The target was the bacterial structural protein P5.

Target sequence: MTKPTRAPRGIRNHNPGNLEDNNTPWLGRAGNDGRYLIFTRPEYGLRALYKVLLTYRYKYNVNTVEGILHRWAPPVENDTNAYVKHVAQKLGVLPHTPLSMEDYPALVKAIVLHENGVQPYSDEVIAHAIALAR

Starting minibinder sequence: DNNMSPFDKWAKTPDFQEVQKRLEAEIDALKNKVLSGEMSEKEAKKELFKIFEKYKKDPKYRRIADALEMNLLTDFFLDLMSAQ

Here is the predicted structure of the unmutated complex.
């Protein structure tokens, strides 16, 4: 019987989007692990992920799975096409379909799943994190 | 105090708080124009970016405006969305 492994870094850091420190004054920021932010609670890390996605939407006019993930996980460092396929399938949309705001909770969940290999957060926790963004 | 990060110490300085207060006031005025019907969301988006560009062009304010932009920009659109 193999020994259980530690939770993924993003889950341990309460930073399920694996955000790097970029001088943004994130609510609930507790430091970093040398590269990736650490938050005091998962709701704050999920909130930060959501606000990055909103910045794509409102500042950069990026609102499709393909557009979002090419910015979020550029091909030079990632298998972005696989990521796009995975998230689009989870949302039930085509990669170029413009997303509505109602799609963003599922988008957050799909990104958490891809980034960490597990999505441990309930719909209530996701909704709470989104409400904290207000 | 000794437990605050360098970033948190910077965020408490008078200069940071002054720029934040000025930005918030300009953004709130813009939000009120949208909520009253005086301005469309599309027009407000353009005006919002002009506000940030104004502060980013001033060397005194630039780094502070850069640090605040993501939060203030997203708060603006979320506030408009929830009022509808």
């Amino acid at each position: 019987m193999t020994k259980p492994t530690r939770a993924p870094r993003g889950i341990r850091n309460h930073n399920p989007g694996n955000l790097e420190d970029n001088n943004t004054p994130w609510l609930g920021r507790a430091g970093n692990d040398g590269r990736y932010l650490i938050f005091t609670r998962p709701e704050y890390g999920l909130r930060a992920l959501y606000k990055v996605l909103l910045t794509y939407r409102y500042k950069y006019n990026v609102n499709t799975v393909e557009g979002i993930l090419h910015r979020w996980a550029p091909p030079v460092e990632n298998d972005t096409n696989a990521y796009v396929k995975h998230v689009a399938q989870k949302l039930g949309v085509l990669p170029h379909t413009p997303l509505s705001m109602e799609d963003y909770p599922a988008l957050v969940k799909a990104i958490v799943l891809h980034e960490n290999g597990v999505q441990p957060y309930s719909d209530e926790v996701i909704a709470h994190a989104i409400a904290l963004a207000r | 105090d000794n437990n605050m990060s360098p970033f948190d110490k910077w965020a408490k300085t008078p200069d940071f708080q002054e720029v934040q207060k000025r930005l918030e006031a300009e953004i709130d005025a813009l939000k009120n124009k949208v909520l009253s019907g005086e301005m469309s969301e599309k027009e407000a988006k353009k005006e919002l970016f002009k506000i940030f560009e104004k502060y980013k062009k001033d060397p005194k304010y630039r780094r502070i405006a850069d640090a605040l932009e993501m939060n203030l920009l997203t708060d603006f659109f979320l506030d408009l969305m929830s009022a509808q």

All structures and changes in binding described here were computed, not measured.

## Mutant 1: positions 3, 74 and 78

Once asparagine 3 to histidine, threonine 74 to valine and leucine 78 to aspartate were in the binder, predicted affinity was lower. Asn3 had made no lasting contact, but in the fourth helix Thr74 had hydrogen-bonded to the target's Lys51, and Leu78 had rested against its Tyr50, Leu54, Ala133 and Arg134. The mutant could not be placed reliably, and no single mutation could be blamed.

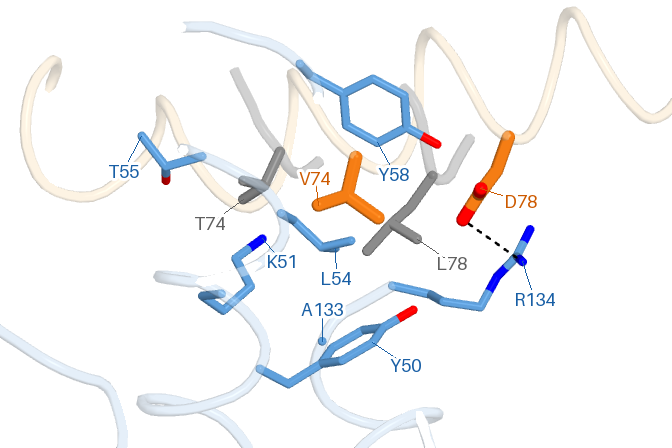
Leucine 78 to aspartate and threonine 74 to valine near the target's Lys51, Leu54 and Ala133, with old side chains gray, new ones orange and target residues blue. Here and below, any dashes link polar atoms that lie close in one sampled model; the discussion ignores those that don't recur across predictions.

## Mutant 2: position 45

Here lysine 45 to phenylalanine sharply lowered predicted binding. From the binder's third helix, Lys45 had hydrogen-bonded to the target's Asn61 and Tyr58 backbone. A phenyl ring can donate neither bond, which may explain why no dependable complex emerged.

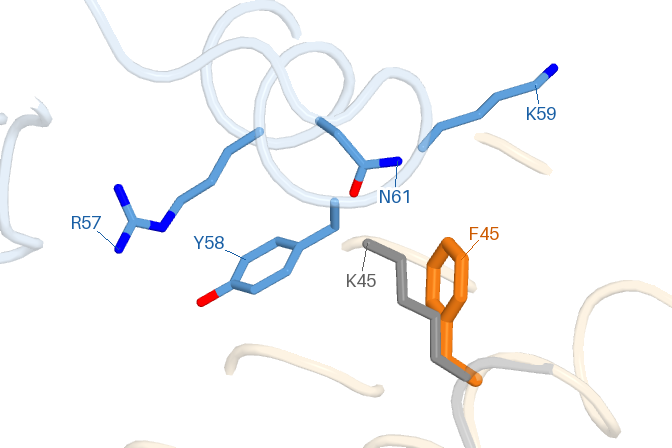
Lysine 45 to phenylalanine, overlaid on the earlier pose, near the target's Tyr58 and Asn61.

## Mutant 3: position 75

Under aspartate 75 to tyrosine, modelled binding was far worse. Asp75, in the fourth helix, had formed a salt bridge with the target's Lys51. The mutant's placement was uncertain, but a bulky, neutral ring was probably a poor substitute for that charge.

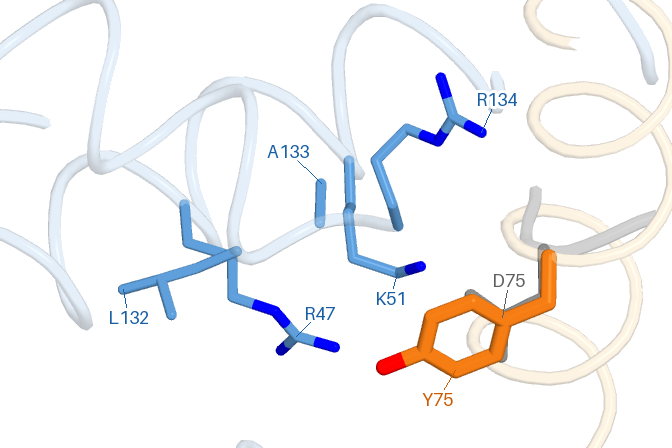
Aspartate 75 to tyrosine, overlaid on the earlier pose, near the target's Arg47 and Lys51.

## Mutant 4: position 70

With methionine 70 changed to phenylalanine, computed affinity fell. This fourth-helix methionine had nestled against the target's Trp26, Val52 and Thr55. No trustworthy arrangement was found for the mutant, perhaps because a rigid ring could not follow the same contour.

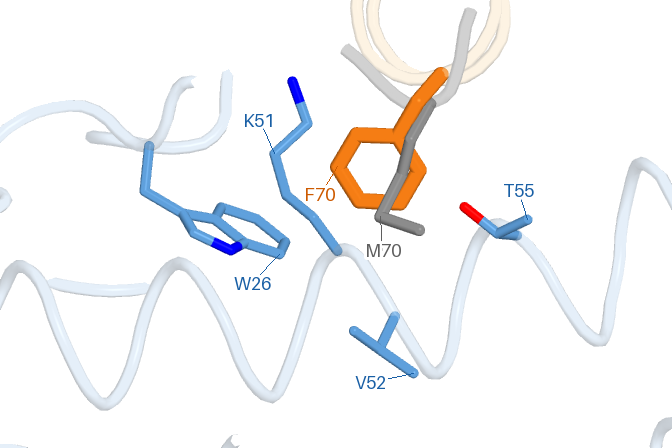
Methionine 70 to phenylalanine beside the target's Trp26, Val52 and Thr55.

## Mutant 5: position 74

Here threonine 74 to glutamate weakened predicted binding and left the binder's position unresolved. Thr74 had both hydrogen-bonded to the target's Lys51 and lain against its Leu54. Although glutamate could in principle pair with the lysine, it may have been too long and too charged for so close a fit.

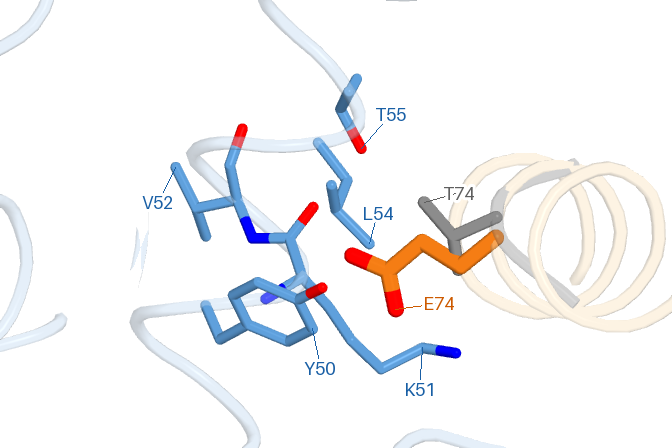
Threonine 74 to glutamate, overlaid on the earlier pose, near the target's Lys51 and Leu54.

## Mutant 6: position 48

Under leucine 48 to isoleucine, predicted binding was essentially unaffected. Neither side chain at this third-helix position consistently reached the target. Elsewhere, the binder's Glu69, Met70 and Leu78 lost close contact with the target's Lys59, Thr55 and Tyr50, respectively, at no evident cost. The starting sequence remained the working design.

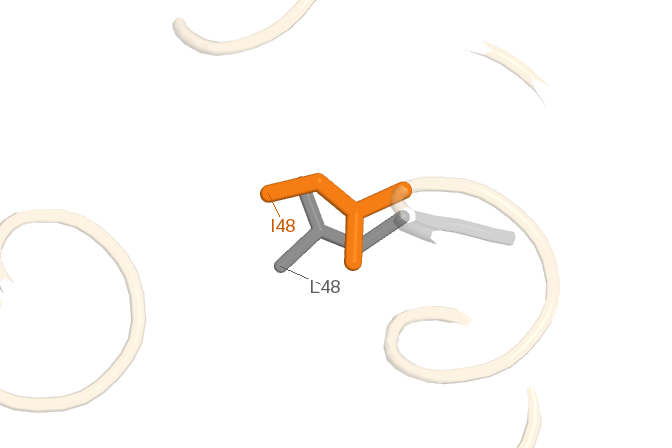
Leucine 48 to isoleucine, with no target residue near enough to be drawn.

## Mutant 7: position 78

Once leucine 78 to aspartate was introduced alone, expected affinity was lower, and the complex could not be modelled with confidence. The leucine had covered a largely nonpolar patch around the target's Tyr50, Leu54 and Ala133. A carboxylate is costly to bury, and the nearby target Arg134 apparently did not compensate.

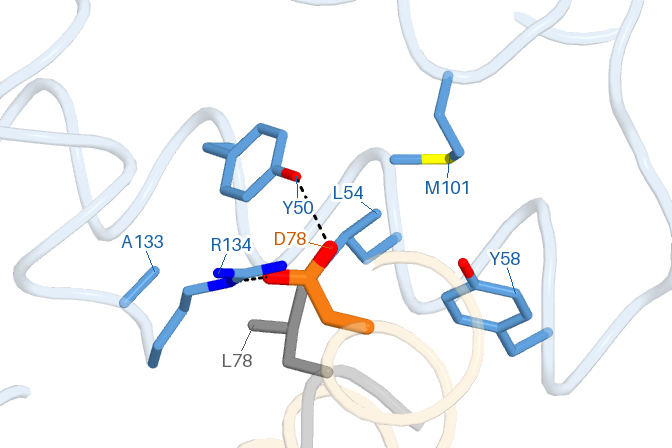
Leucine 78 to aspartate among the target's Tyr50, Leu54, Ala133 and Arg134.

## Mutant 8: position 69

Here glutamate 69 to aspartate reduced computed binding. Glu69, in the fourth helix, had lain along the target's Lys59 and formed a salt bridge with it. Aspartate kept the charge but was one methylene shorter, suggesting that reach mattered, although no reliable structure was available to confirm this.

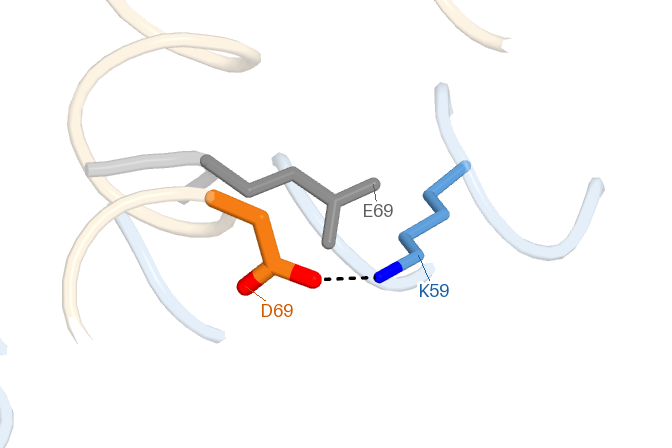
Glutamate 69 to aspartate beside the target's Lys59.

## Mutant 9: position 7

Under phenylalanine 7 to leucine, predicted binding was far better. In the first helix, Phe7 had leaned on the target's loop residues Asn23, Thr24 and Pro25; leucine met Asn23, Pro25 and Arg29. The binder also lost the salt bridge from Asp8 to the target's Arg29 and the hydrogen bond from Asn71 to its Pro25 backbone. The smaller side chain may have seated better against the loop, though the contacts alone did not explain so large a gain. This mutant became the working design.

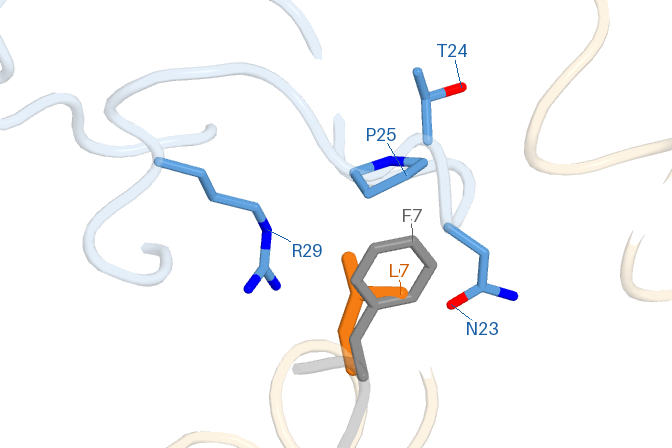
Phenylalanine 7 to leucine against the target's Asn23, Thr24, Pro25 and Arg29.

## Mutant 10: position 70

With methionine 70 changed to leucine, modelled affinity dropped. Leucine kept contact with the target's Trp26 but exchanged Val52 and Thr55 for Lys51, while the binder's Asn71 lost touch with Trp26. Like phenylalanine, branched leucine seemed less able than slender, flexible methionine to fit this site.

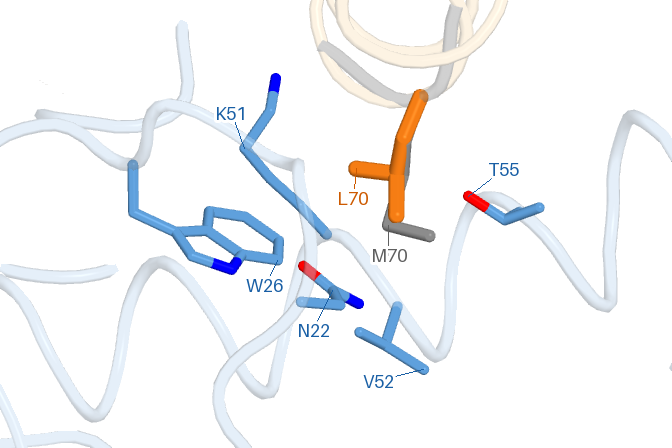
Methionine 70 to leucine near the target's Trp26, Lys51, Val52 and Thr55.

## Mutant 11: position 71

Here asparagine 71 to aspartate lowered predicted binding. In the fourth helix, aspartate retained the asparagine's contacts with the target's Trp26 and Lys51, and added salt bridges to Arg47 and Lys51 and a backbone hydrogen bond with Lys51. These contacts did not account for the decline; possibly, stripping water from the new charge cost more than the pairings returned.

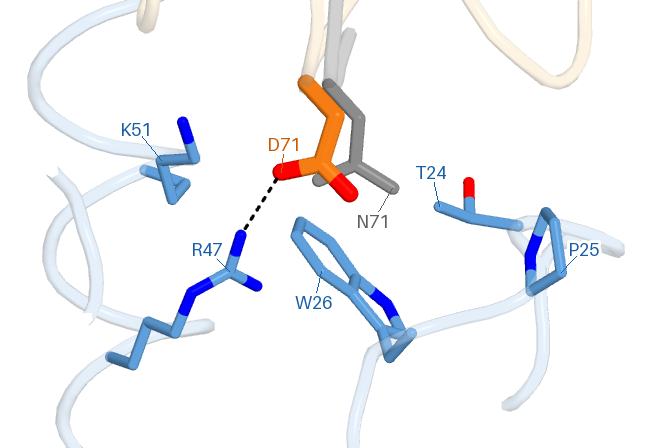
Asparagine 71 to aspartate near the target's Trp26, Arg47 and Lys51.

## Mutant 12: position 70

Under methionine 70 to phenylalanine, now made alongside Leu7, computed binding was far worse. Methionine's fit against the target's Trp26, Val52 and Thr55 again gave way to an uncertain complex, reinforcing the inference that the site suited a flexible chain better than a ring.

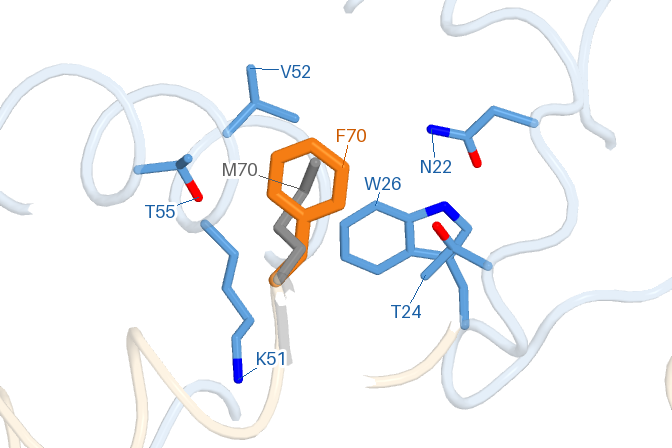
Methionine 70 to phenylalanine near the target's Trp26, Lys51, Val52 and Thr55.

## Mutant 13: position 11

Once alanine 11 to valine was in the sequence, predicted affinity was higher. Ala11, one helical turn from the binder's Leu7, had made no persistent contact, whereas valine reached the target's Pro25. Its extra methyl groups probably extended the nonpolar cover over the proline ring. Val11 joined the working design.

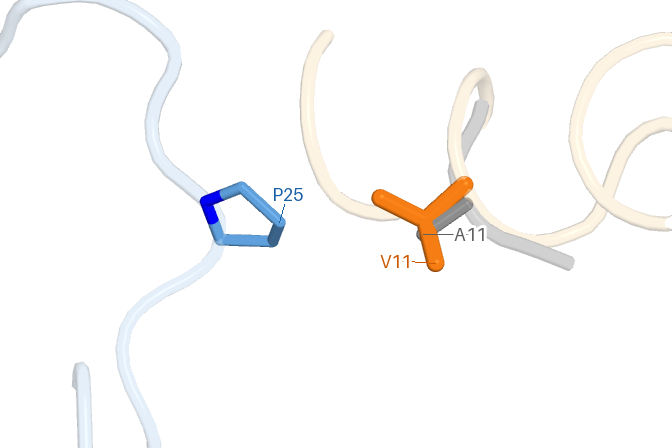
Alanine 11 to valine beside the target's Pro25.

## Mutant 14: positions 61, 73 and 82

Here tyrosine 61 to lysine, leucine 73 to isoleucine and serine 82 to alanine together raised modelled binding. All lay in the fourth helix. The binder's position 61 had no regular target contact before or after. Leu73 had pressed against the target's Lys59, while isoleucine only grazed Tyr58 and Lys59, and alanine gave up Ser82's faint contact with the target's Arg134. The contacts did not explain the gain, nor could any one mutation be credited. All three were carried forward.

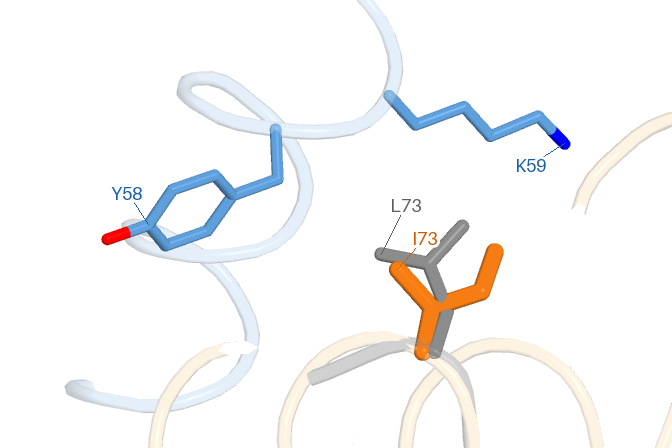
Leucine 73 to isoleucine near the target's Tyr58 and Lys59.

## Mutant 15: position 69

Under glutamate 69 to alanine, predicted binding was worse. Alanine lost both the salt bridge and the close fit with the target's Lys59. The binder's Asp8 regained its bridge to the target's Arg29, and its Lys56 no longer sat near the like-charged Lys59, but neither change made up the loss. As with aspartate, the result suggested a need for a long acidic side chain.

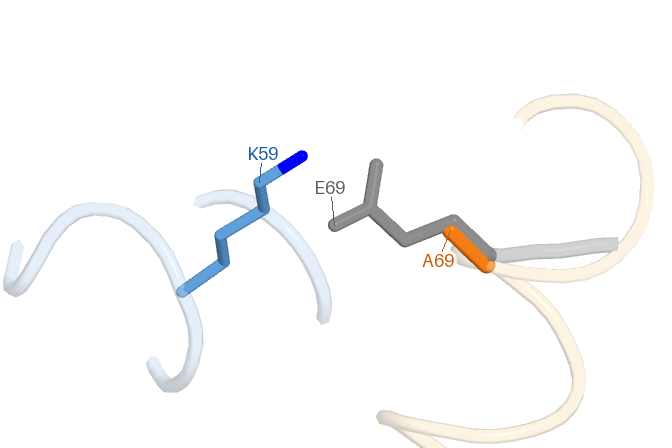
Glutamate 69 to alanine beside the target's Lys59.

## Mutant 16: positions 5, 8 and 74

With serine 5 to lysine, aspartate 8 to serine and threonine 74 to serine in place, expected affinity was lower. The target's Arg29 lost a hydrogen bond from Ser5, in the binder's N-terminal loop, and a slight contact with Asp8. Ser74 still hydrogen-bonded to the target's Lys51 and met Leu54, but both it and the binder's Met70 lost contact with the target's Thr55. Either region could have been responsible.

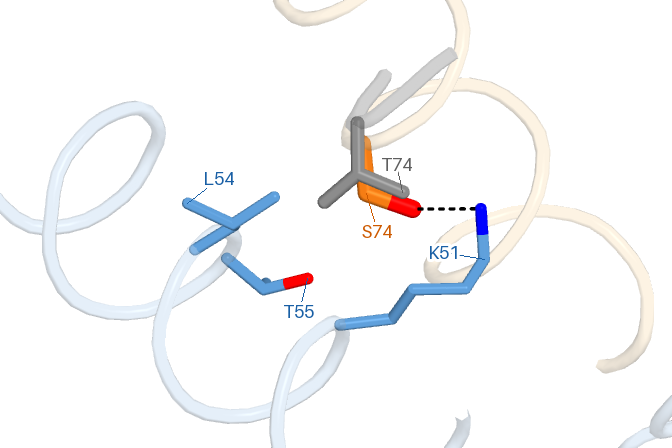
Threonine 74 to serine near the target's Lys51, Leu54 and Thr55.

## Mutant 17: position 79

Here aspartate 79 to serine kept predicted binding about steady. Asp79, late in the fourth helix, had only brushed the target's Arg134, and serine made no stable contact. So marginal an encounter apparently contributed little, despite the opposite charges. The mutation was not retained.

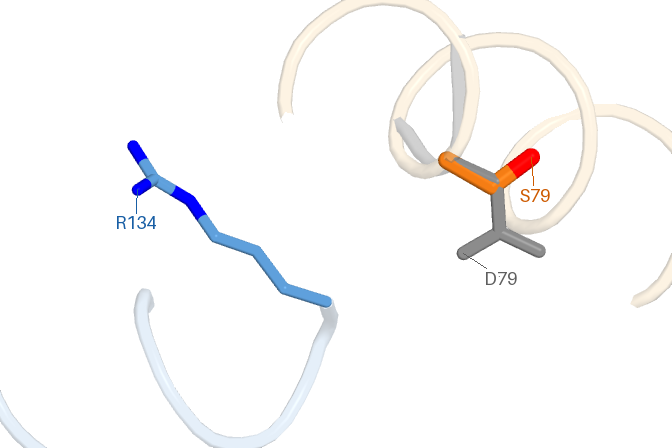
Aspartate 79 to serine near the target's Arg134.

## Mutant 18: positions 2, 69 and 71

Under asparagine 2 to glycine, glutamate 69 to glutamine and asparagine 71 to aspartate, computed binding was far worse. Position 2 stayed clear of the target. Gln69 still lay against the target's Lys59, but a hydrogen bond replaced the salt bridge. Asp71 again paired with the target's Arg47 and Lys51, this time losing Trp26, while the binder's Leu7 picked up the target's Pro25. The decline agreed with earlier results at positions 69 and 71, but could not be apportioned.

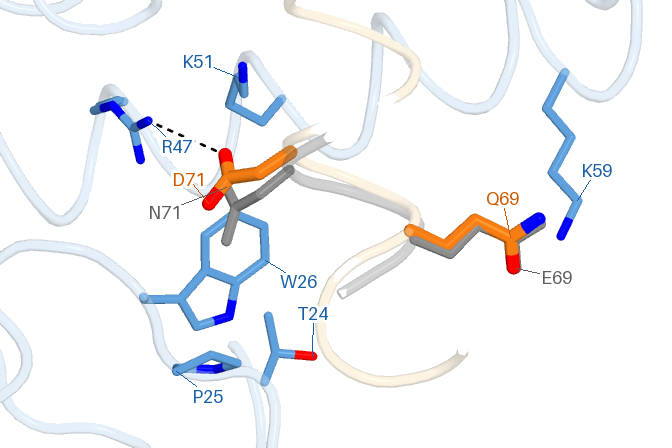
Asparagine 71 to aspartate and glutamate 69 to glutamine near the target's Trp26, Arg47, Lys51 and Lys59.

## Mutant 19: position 16

Once phenylalanine 16 to leucine was in the sequence, predicted affinity was lower. Neither side chain at this second-helix position engaged the target steadily. Yet the binder's Leu7, Val11 and Asn71 lost the target's Arg29, Pro25 and Trp26, respectively, while its Leu68 gained Pro25. Phe16 may therefore have supported the interface from within the binder.

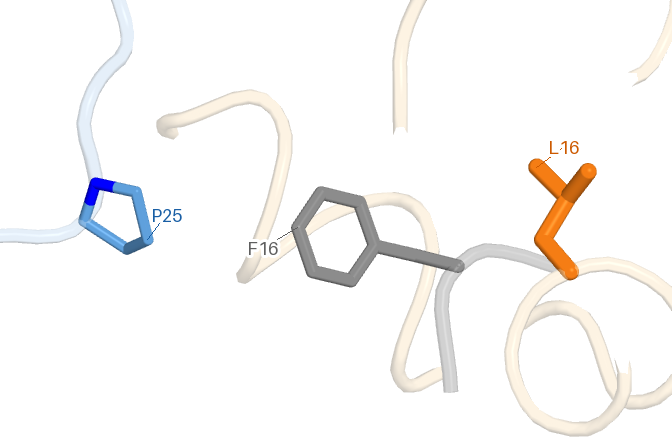
Phenylalanine 16 to leucine, with the target's Pro25.

## The final design and the target's preferences

The best design was mutant 14, which carried Leu7, Val11, Lys61, Ile73 and Ala82. It was predicted to bind far better than the starting design, through a confidently modelled interface.

Final sequence: DNNMSPLDKWVKTPDFQEVQKRLEAEIDALKNKVLSGEMSEKEAKKELFKIFEKYKKDPKKRRIADALEMNLITDFFLDLMAAQ

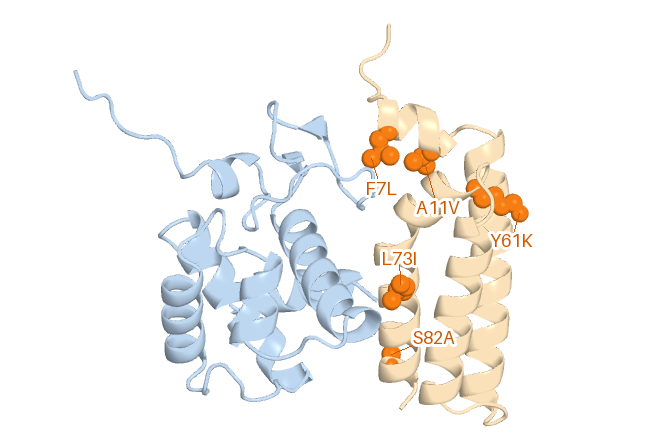
The final complex, with the target pale blue, the binder pale orange and the side chains that differ from the start as orange spheres.

The predictions favored an interface carried mainly by the binder's fourth helix: flexible Met70 against the target's Trp26 and Thr55, neutral Asn71 against Trp26 and Lys51, compact Thr74 between Lys51 and Leu54, and nonpolar Leu78 over Leu54 and Ala133. The binder's Phe77 and Met81 also met the target's Tyr58 and Met101, but were never varied. Around this core, the predictions favored acidic Glu69 and Asp75 facing the target's Lys59 and Lys51, and a hydrogen-bond donor, Lys45, reaching its Asn61 and Tyr58 backbone. Against the target's loop from Asn23 to Arg29, they preferred moderately sized aliphatic side chains, Leu7 and Val11.

The predictions disfavored rings in place of the binder's Lys45, Met70 or Asp75, branching at position 70, shorter side chains at 69, and leucine in place of Phe16. They also disfavored new negative charge at 71, 74 or 78, even with basic target residues close by.